The chemical problem at this site was how to cover exposed hydrophobic side chains while also satisfying the charged groups that lay among them. The target was a CAP-Gly domain-containing protein from Piromyces, possibly just one domain of it, and the binder was a nanobody. None of these binders was made or assayed, so all structures and outcomes here are computed predictions.

Target: MASRKRLSSMSSTSSNNEEIPINSIVKVKSTGLEGILLYAGKTDFKDGIWYGIRLFNEGQGKNNGSVNGVYYFDCPPNSGVFVLRKNIELIEAYNPAPVVNQFTPPQSPYGIT

Starting nanobody: QVQLQESGGGLVQAGGSLRLSCAASGNISGGNLTGWYRQAPGKERELVAGITPRGRELYADSVKGRFTISRDNAKNTVYLQMNSLKPEDTAVYYCAVVGPRVVGPNGFPFYWGQGTQVTVSS

Computed backbone of the complex, before any changes:
Amino acid sequence: MASRKRLSSMSSTSSNNEEIPINSIVKVKSTGLEGILLYAGKTDFKDGIWYGIRLFNEGQGKNNGSVNGVYYFDCPPNSGVFVLRKNIELIEAYNPAPVVNQFTPPQSPYGIT
Amino acid sequence: QVQLQESGGGLVQAGGSLRLSCAASGNISGGNLTGWYRQAPGKERELVAGITPRGRELYADSVKGRFTISRDNAKNTVYLQMNSLKPEDTAVYYCAVVGPRVVGPNGFPFYWGQGTQVTVSS
Repeated sequence: MASRKRLSSMSSTSSNNEEIPINSIVKVKSTGLEGILLYAGKTDFKDGIWYGIRLFNEGQGKNNGSVNGVYYFDCPPNSGVFVLRKNIELIEAYNPAPVVNQFTPPQSPYGIT
Repeated sequence: QVQLQESGGGLVQAGGSLRLSCAASGNISGGNLTGWYRQAPGKERELVAGITPRGRELYADSVKGRFTISRDNAKNTVYLQMNSLKPEDTAVYYCAVVGPRVVGPNGFPFYWGQGTQVTVSS
């Protein structure tokens, strides 16, 4: 993996130098709730950079990944939260180098049929 | 697609132990979290224990020190050892795989088993 080369490809996203990769496992510090980071960016409901998390425990969140009709990420009802970066603890960074055999079969239902 | 089958549930007296097994058809090591959820009557499904791709173990506070999750990648199987069981552990236990985020109308990959009943008598 050419990490130096990624400098040229993703280095221009310097706002993300300290960013947690999407799909990482994280904890919300204030509540101790854990989940998967699925969004990082600006939102229509508040100023600042917000982090959208699908909580592992359904029903403990505040949204379904959309707020006031604006879509940000997919999650079950009442299972998403948006928090600021300072309220996030990284548990395990997402590794984009997948294993040889995935859990999705060849006819993956996502986006195919 | 991944299919998950739980086994090892049953009736046990308080203070007893059970070991749940979850056999997967397909590779579960590519998911973000593999683990066990439980749902008691009238309650929402909660994560009991999970194991990450790098082997970090996550536990609900209510089971820490009593339950242990483990994974055997060669057998494509995840285990939950439940010790010092209490009546409040009575629930249907589900094996689950929470996969990486995927783009599209399907939303997000989440695979569940059929569940296995654990009943802890006082």

Numbering runs sequentially along each chain rather than by an antibody scheme. Substitutions are always in the binder, and the reference means the best design so far, initially the starting nanobody.

Trial 1 made G99A, G104V and F108E in CDR3. G99 had grazed target I36, G104 had no steady contact, and F108 had rested on target R54 and P76. As I read the prediction, this was a loss for binding. None of the new residues engaged the target. The pose moved, and binder R56 gained a salt bridge to target E34 while binder L47 lost its backbone hydrogen bond to target N57. Losing the aromatic packing may have contributed.

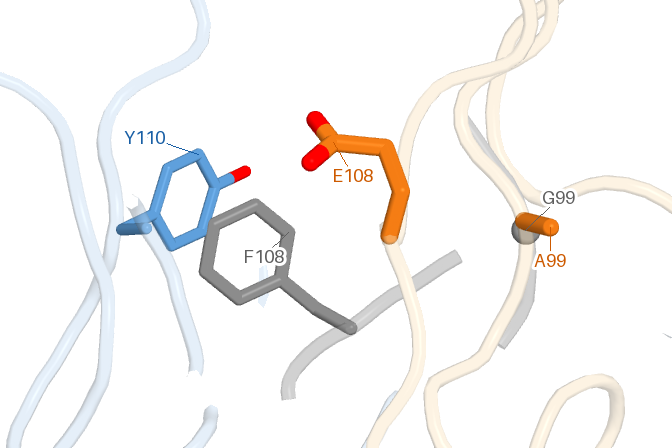
F108E and G99A near target Y110, with the old binder superimposed on the new pose, old side chains gray, new ones orange and target residues blue. Dashes in these pictures mark polar contacts in a single prediction; the description keeps to bonds found in a majority of the models.

Trial 2 combined G30N in CDR1 with R56K in CDR2. G30 had been free of the target, and R56 had lain against target I91. The pair seemed to enhance predicted affinity and became the reference. K56 still packed on I91, N30 made no lasting contact, and binder N32 lost its hydrogen bond to the target N23 backbone. These contacts did not explain the gain.

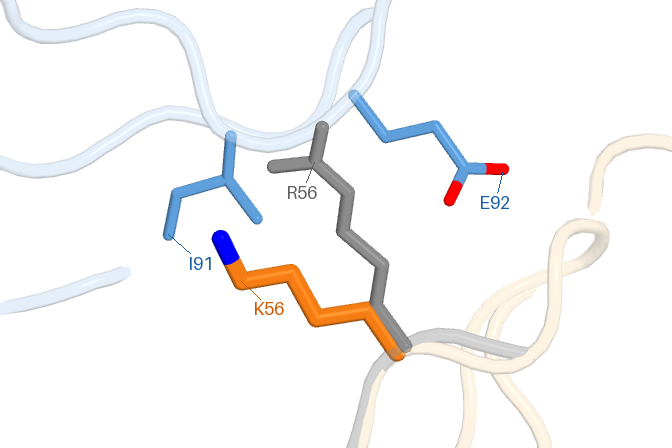
R56K beside target I91 and E92.

Trial 3 tried R54L, N106Y and F110D. Binder R54, in CDR2, had packed on target E92 and hydrogen-bonded to it through its backbone. In CDR3, N106 had been unengaged and F110 had leaned on target R54. This binder was a stronger predicted hit than the reference and replaced it. L54 kept the E92 contacts, Y106 found no partner, and D110 formed a salt bridge with target R54. Pairing that charge plausibly helped, even though binder V98 and P100 lost their packing.

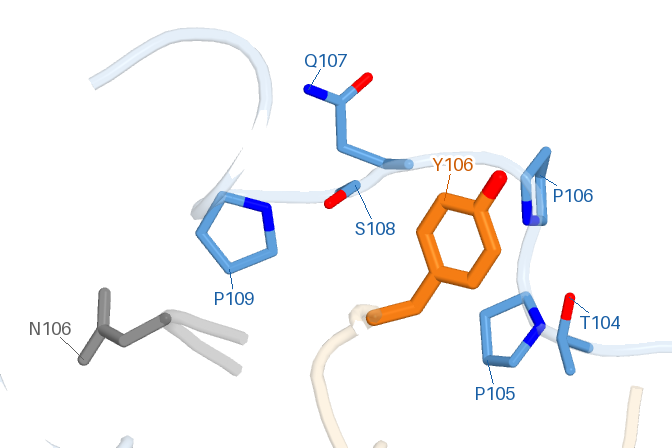
N106Y near target residues T104 to P109, with the old binder overlaid on the new pose.

Trial 4 introduced N30L, L54I and R101G. N30 had no steady partner, L54 had held target E92, and R101 in CDR3 had packed on target Y94. Following these substitutions, the binder was expected to bind less tightly. I54 preserved the E92 contacts, but neither L30 nor G101 engaged, and binder N32 regained its bond to target N23. Glycine may have cost both packing and loop stiffness.

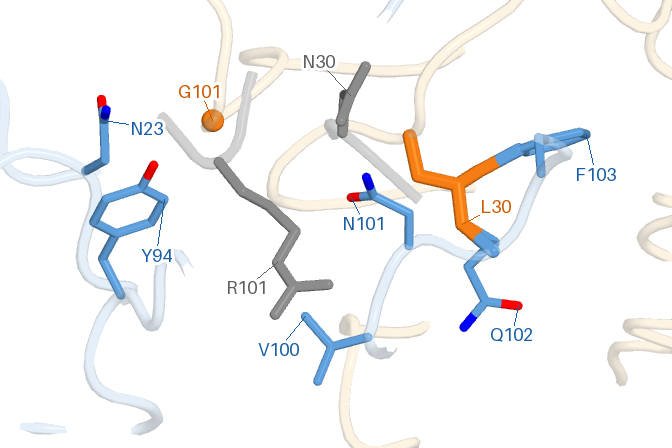
R101G and N30L with target N23, Y94 and V100 to F103, the old binder overlaid on the new pose.

Trial 5 made N32R, P53A and P105L. N32 in CDR1 had brushed target N23, I25 and I36, P53 had brushed target I25 and E92, and P105 had no stable contact. The variant probably bound less strongly, going by the model. R32 hydrogen-bonded to the target N23 backbone and packed on Y94, while A53 only grazed E92 and L105 stayed free. Perhaps a charge suited the neighboring isoleucines poorly, or removing the prolines loosened the loops.

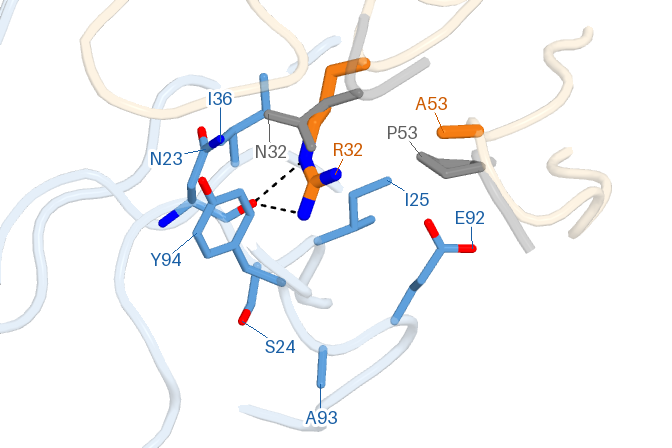
N32R and P53A among target N23, I25, I36, E92 and Y94.

Trial 6 brought L54Y, V102L and F108N. L54 had sat on target E92, V102 had been unengaged, and F108 had by now settled on target N23. I took the computed result as a loss for binding. Y54 kept the E92 contacts and added packing and a hydrogen bond to target N95, L102 skimmed target N23, and N108 lost contact. As in trial 1, a polar replacement for F108 gave up packing, a possible cause.

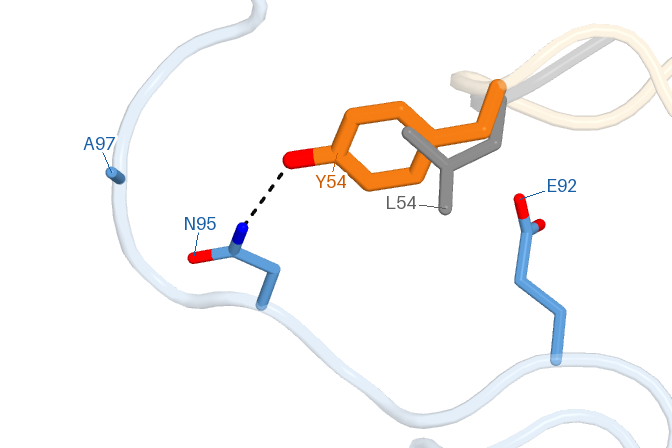
L54Y with target E92, N95 and A97, the old binder overlaid on the new pose.

Trial 7 combined N32I, V98I and V102P. N32 had only skimmed target N23, I25 and I36, V98 had packed on target F56, and V102 had no partner. The set appeared to enhance modelled affinity and was carried forward. I32 packed on target I25, I36 and Y94, while I98 grazed target I36 and R54 and P102 stayed free. In the shifted pose, binder R45 gained packing and a backbone hydrogen bond with target E58, and binder P100 returned to target Y94. Covering the hydrophobic patch with isoleucine was a likely contributor.

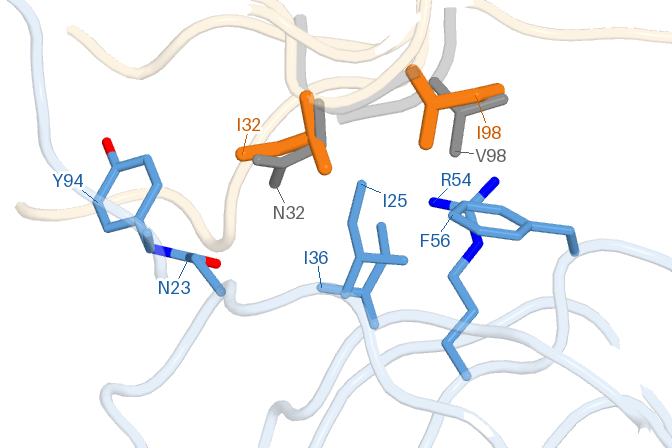
N32I and V98I with target I25, I36, R54, F56 and Y94.

Trial 8 tried G31A and P53K. G31 had made no steady contact, and P53 had just reached target E92. The result was a predicted hit comparable to the reference, which stayed. A31 remained free, and K53 bonded to E92 through its backbone, with no salt bridge. Binder I98 gained target F56 while I32 lost target Y94, perhaps an even trade.

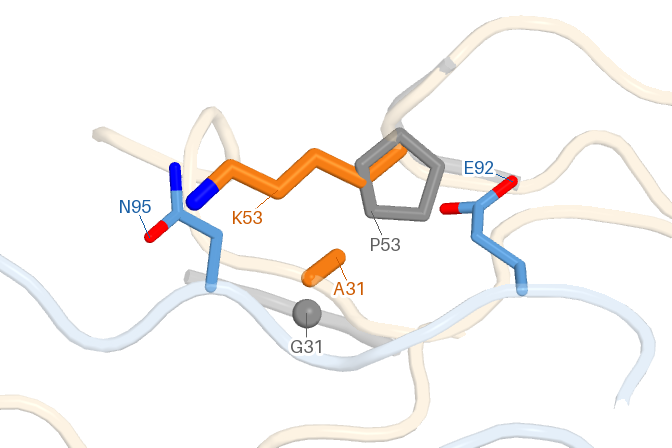
P53K and G31A near target E92 and N95, with the old binder overlaid on the new pose.

Trial 9 made L33I, L54Y and K56Y. L33 had packed on target F56, L54 on target E92, and K56 on target I91, whose backbone it also hydrogen-bonded. With these changes, the binder was predicted to hold the target less tightly. The packing all survived, but Y54 exchanged its E92 hydrogen bond for one to the target N95 backbone, and Y56 lost the bond to I91. Those lost bonds may have mattered.

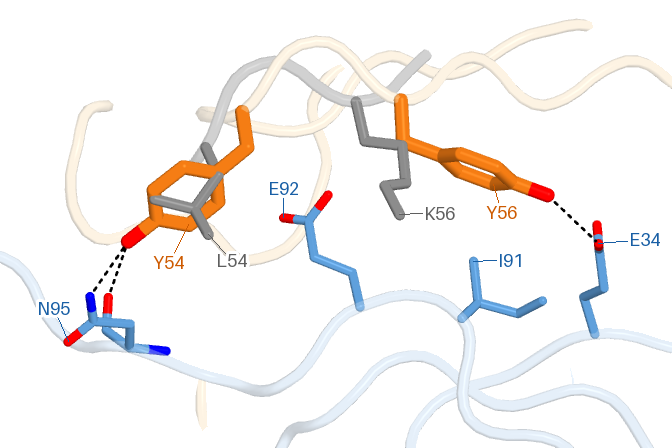
L54Y and K56Y with target E34, I91, E92 and N95.

Trial 10 repeated G31A and P53K and added G99F. Neither glycine had a steady contact, and P53 had grazed target E92. In the model, the variant probably bound about as strongly as the reference. A31 and F99 found no partner, and K53 only brushed target E92, N95 and A97. The added ring apparently had nothing to cover.

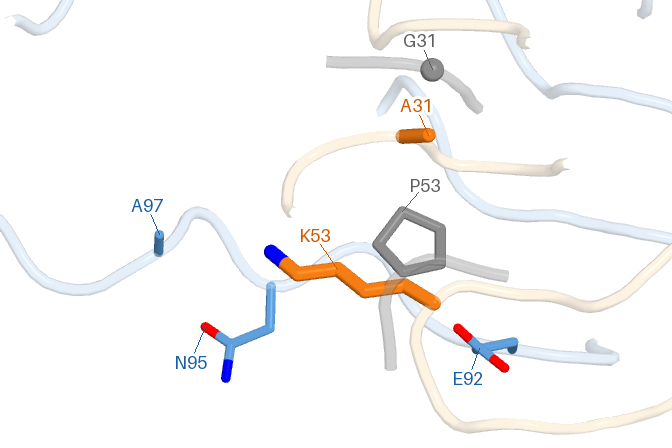
P53K and G31A near target E92, N95 and A97.

Trial 11 introduced N30G, R101N and G107S. N30 and G107 had been unengaged, whereas R101 had packed on target I22 and hydrogen-bonded to target N23 and L38. To my eye, the prediction made this a non-event for binding. N101 kept the backbone bond to N23 and packed on L38, while G30 and S107 stayed free. Position 101 apparently could do without a charge.

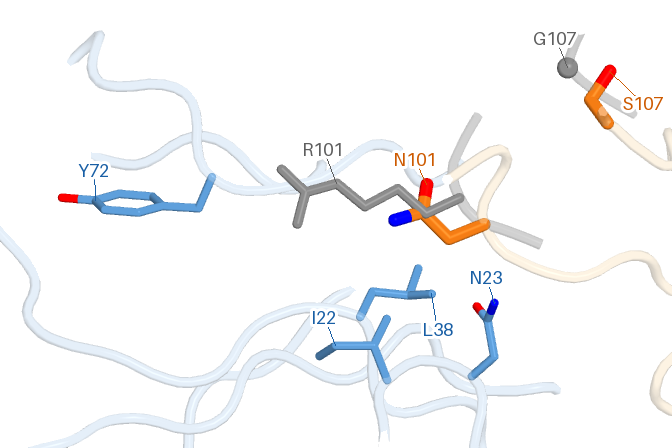
R101N and G107S with target I22, N23, L38 and Y72.

Trial 12 combined I32V, L54R and D110I. I32 had covered target I25, I36 and Y94, L54 had held target E92, and D110 had paired with target R54. Together they seemed to diminish predicted affinity. V32 and binder R54 kept their predecessors' contacts, but I110 made none. Binder R45 left target E58 and binder Y37 stopped packing on target F56, despite new packing by binder I98 and F108. I suspected the missing salt bridge.

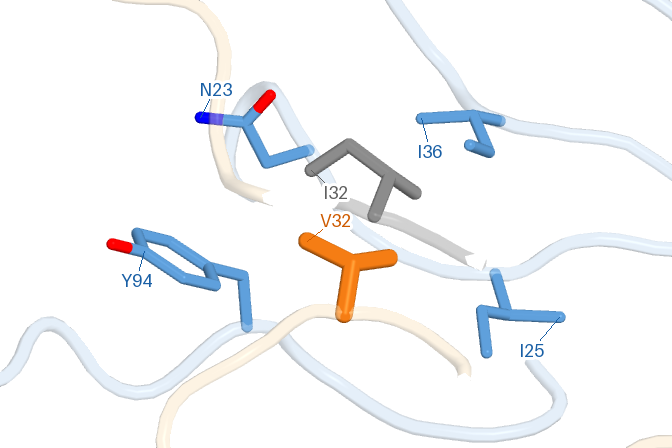
I32V with target N23, I25, I36 and Y94.

Trial 13 tried T52S, K56F and D110Y. T52 in CDR2 had packed on target I25 and E92 and hydrogen-bonded to E92, K56 had bonded to the target I91 backbone, and D110 had paired with target R54. This was a far weaker predicted hit than the reference. S52 kept only the hydrogen bond, the new F56 packed on target I25, E34 and I91 without bonding, and Y110 was unengaged. Binder R45 again left target E58. Extra aromatic packing apparently could not offset those losses.

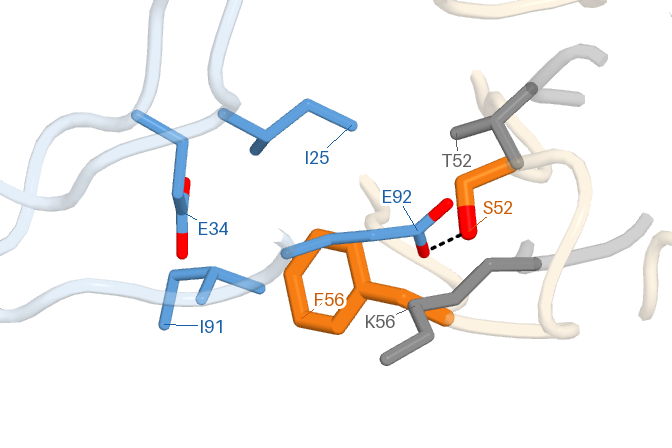
K56F and T52S with target I25, E34, I91 and E92.

Trial 14 made P53R and G99T. P53 had lightly touched target E92, and G99 had no partner. After these substitutions, the binder was expected to bind about as tightly as the reference. R53 made a backbone hydrogen bond to E92, T99 stayed free, and binder E44 gained packing on target E58. Like lysine, arginine formed no salt bridge here, which may explain the flat result.

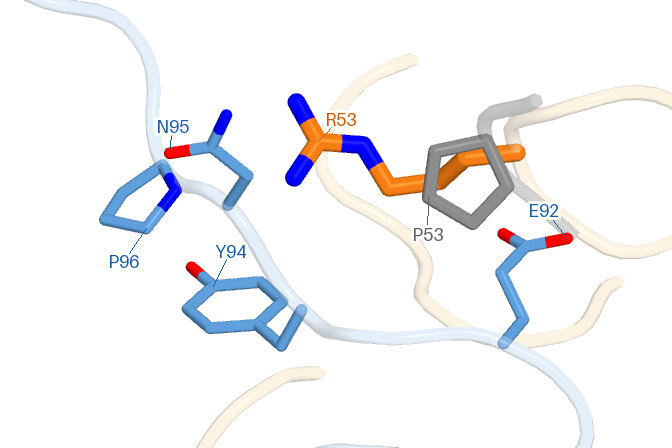
P53R with target E92, Y94, N95 and P96.

Trial 15 paired L33R with L54E. L33 had rested on target F56, and L54 on target E92. By prediction, the variant probably bound far less strongly. No reliable pose emerged, so contacts could not be assigned. A charge against target F56, repulsion from target E92, or both could have been responsible.

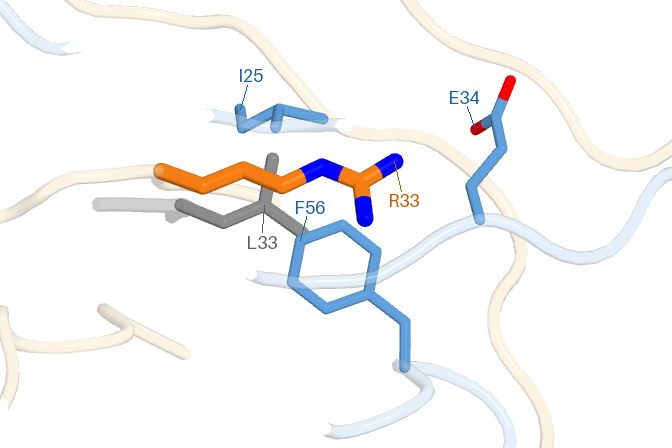
L33R with target I25, E34 and F56.

Trial 16 combined T52A and D110G. T52 had contacted target I25 and E92, and D110 had bridged to target R54. I read the computed outcome as a large loss for binding. A52 only grazed its neighbors and G110 was unengaged. Binder Y37 lost its packing on target F56, and binder R45 left target E58. Removing both the hydroxyl and the carboxylate likely weakened anchors on separate loops.

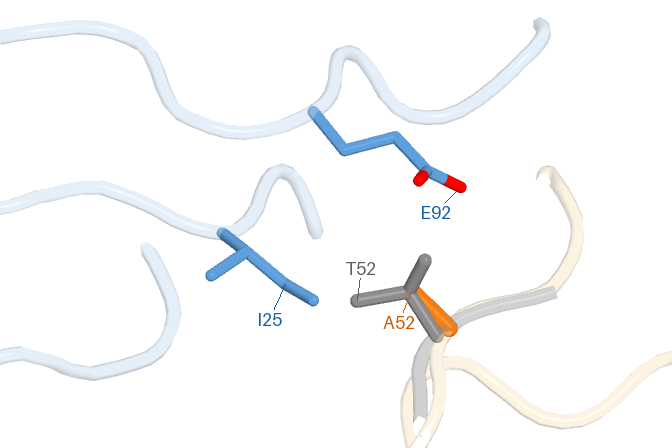
T52A beside target I25 and E92.

The best design overall came from trial 7 and carried G30N, N32I, R54L, R56K, V98I, V102P, N106Y and F110D. Its predicted binding was far better than the start's, with a confidently modelled interface.

Final nanobody: QVQLQESGGGLVQAGGSLRLSCAASGNISNGILTGWYRQAPGKERELVAGITPLGKELYADSVKGRFTISRDNAKNTVYLQMNSLKPEDTAVYYCAVIGPRPVGPYGFPDYWGQGTQVTVSS

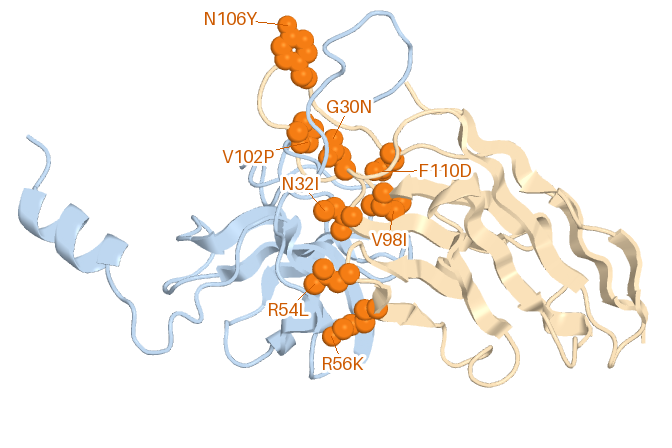
The final complex, with the target pale blue, the binder pale orange and side chains that differ from the start as orange spheres.

Since substitutions came in groups, individual credit remained an inference. The predictions favored hydrophobic side chains in CDR1: isoleucine at binder 32 over target I25, I36 and Y94, and leucine at 33 against target F56. Binder Y37, L47 and L58 also surrounded that phenylalanine, and binder R45 paired with target E58. In CDR2 they favored threonine at 52, which both packed and hydrogen-bonded, leucine at 54 on target E92, and lysine at 56 to reach the target I91 backbone. In CDR3 they favored aspartate at 110 opposite target R54, with binder P100 and R101 lying by target N23. Binder positions 31, 53 and 99 tolerated several changes without predicted gain.

The predictions argued against removing the acid at binder 110, especially while shrinking T52, and against combining arginine at 33 with glutamate at 54. Designs with tyrosine at 54, an aromatic at 56, glycine at 101 or a polar residue at 108 also fared worse.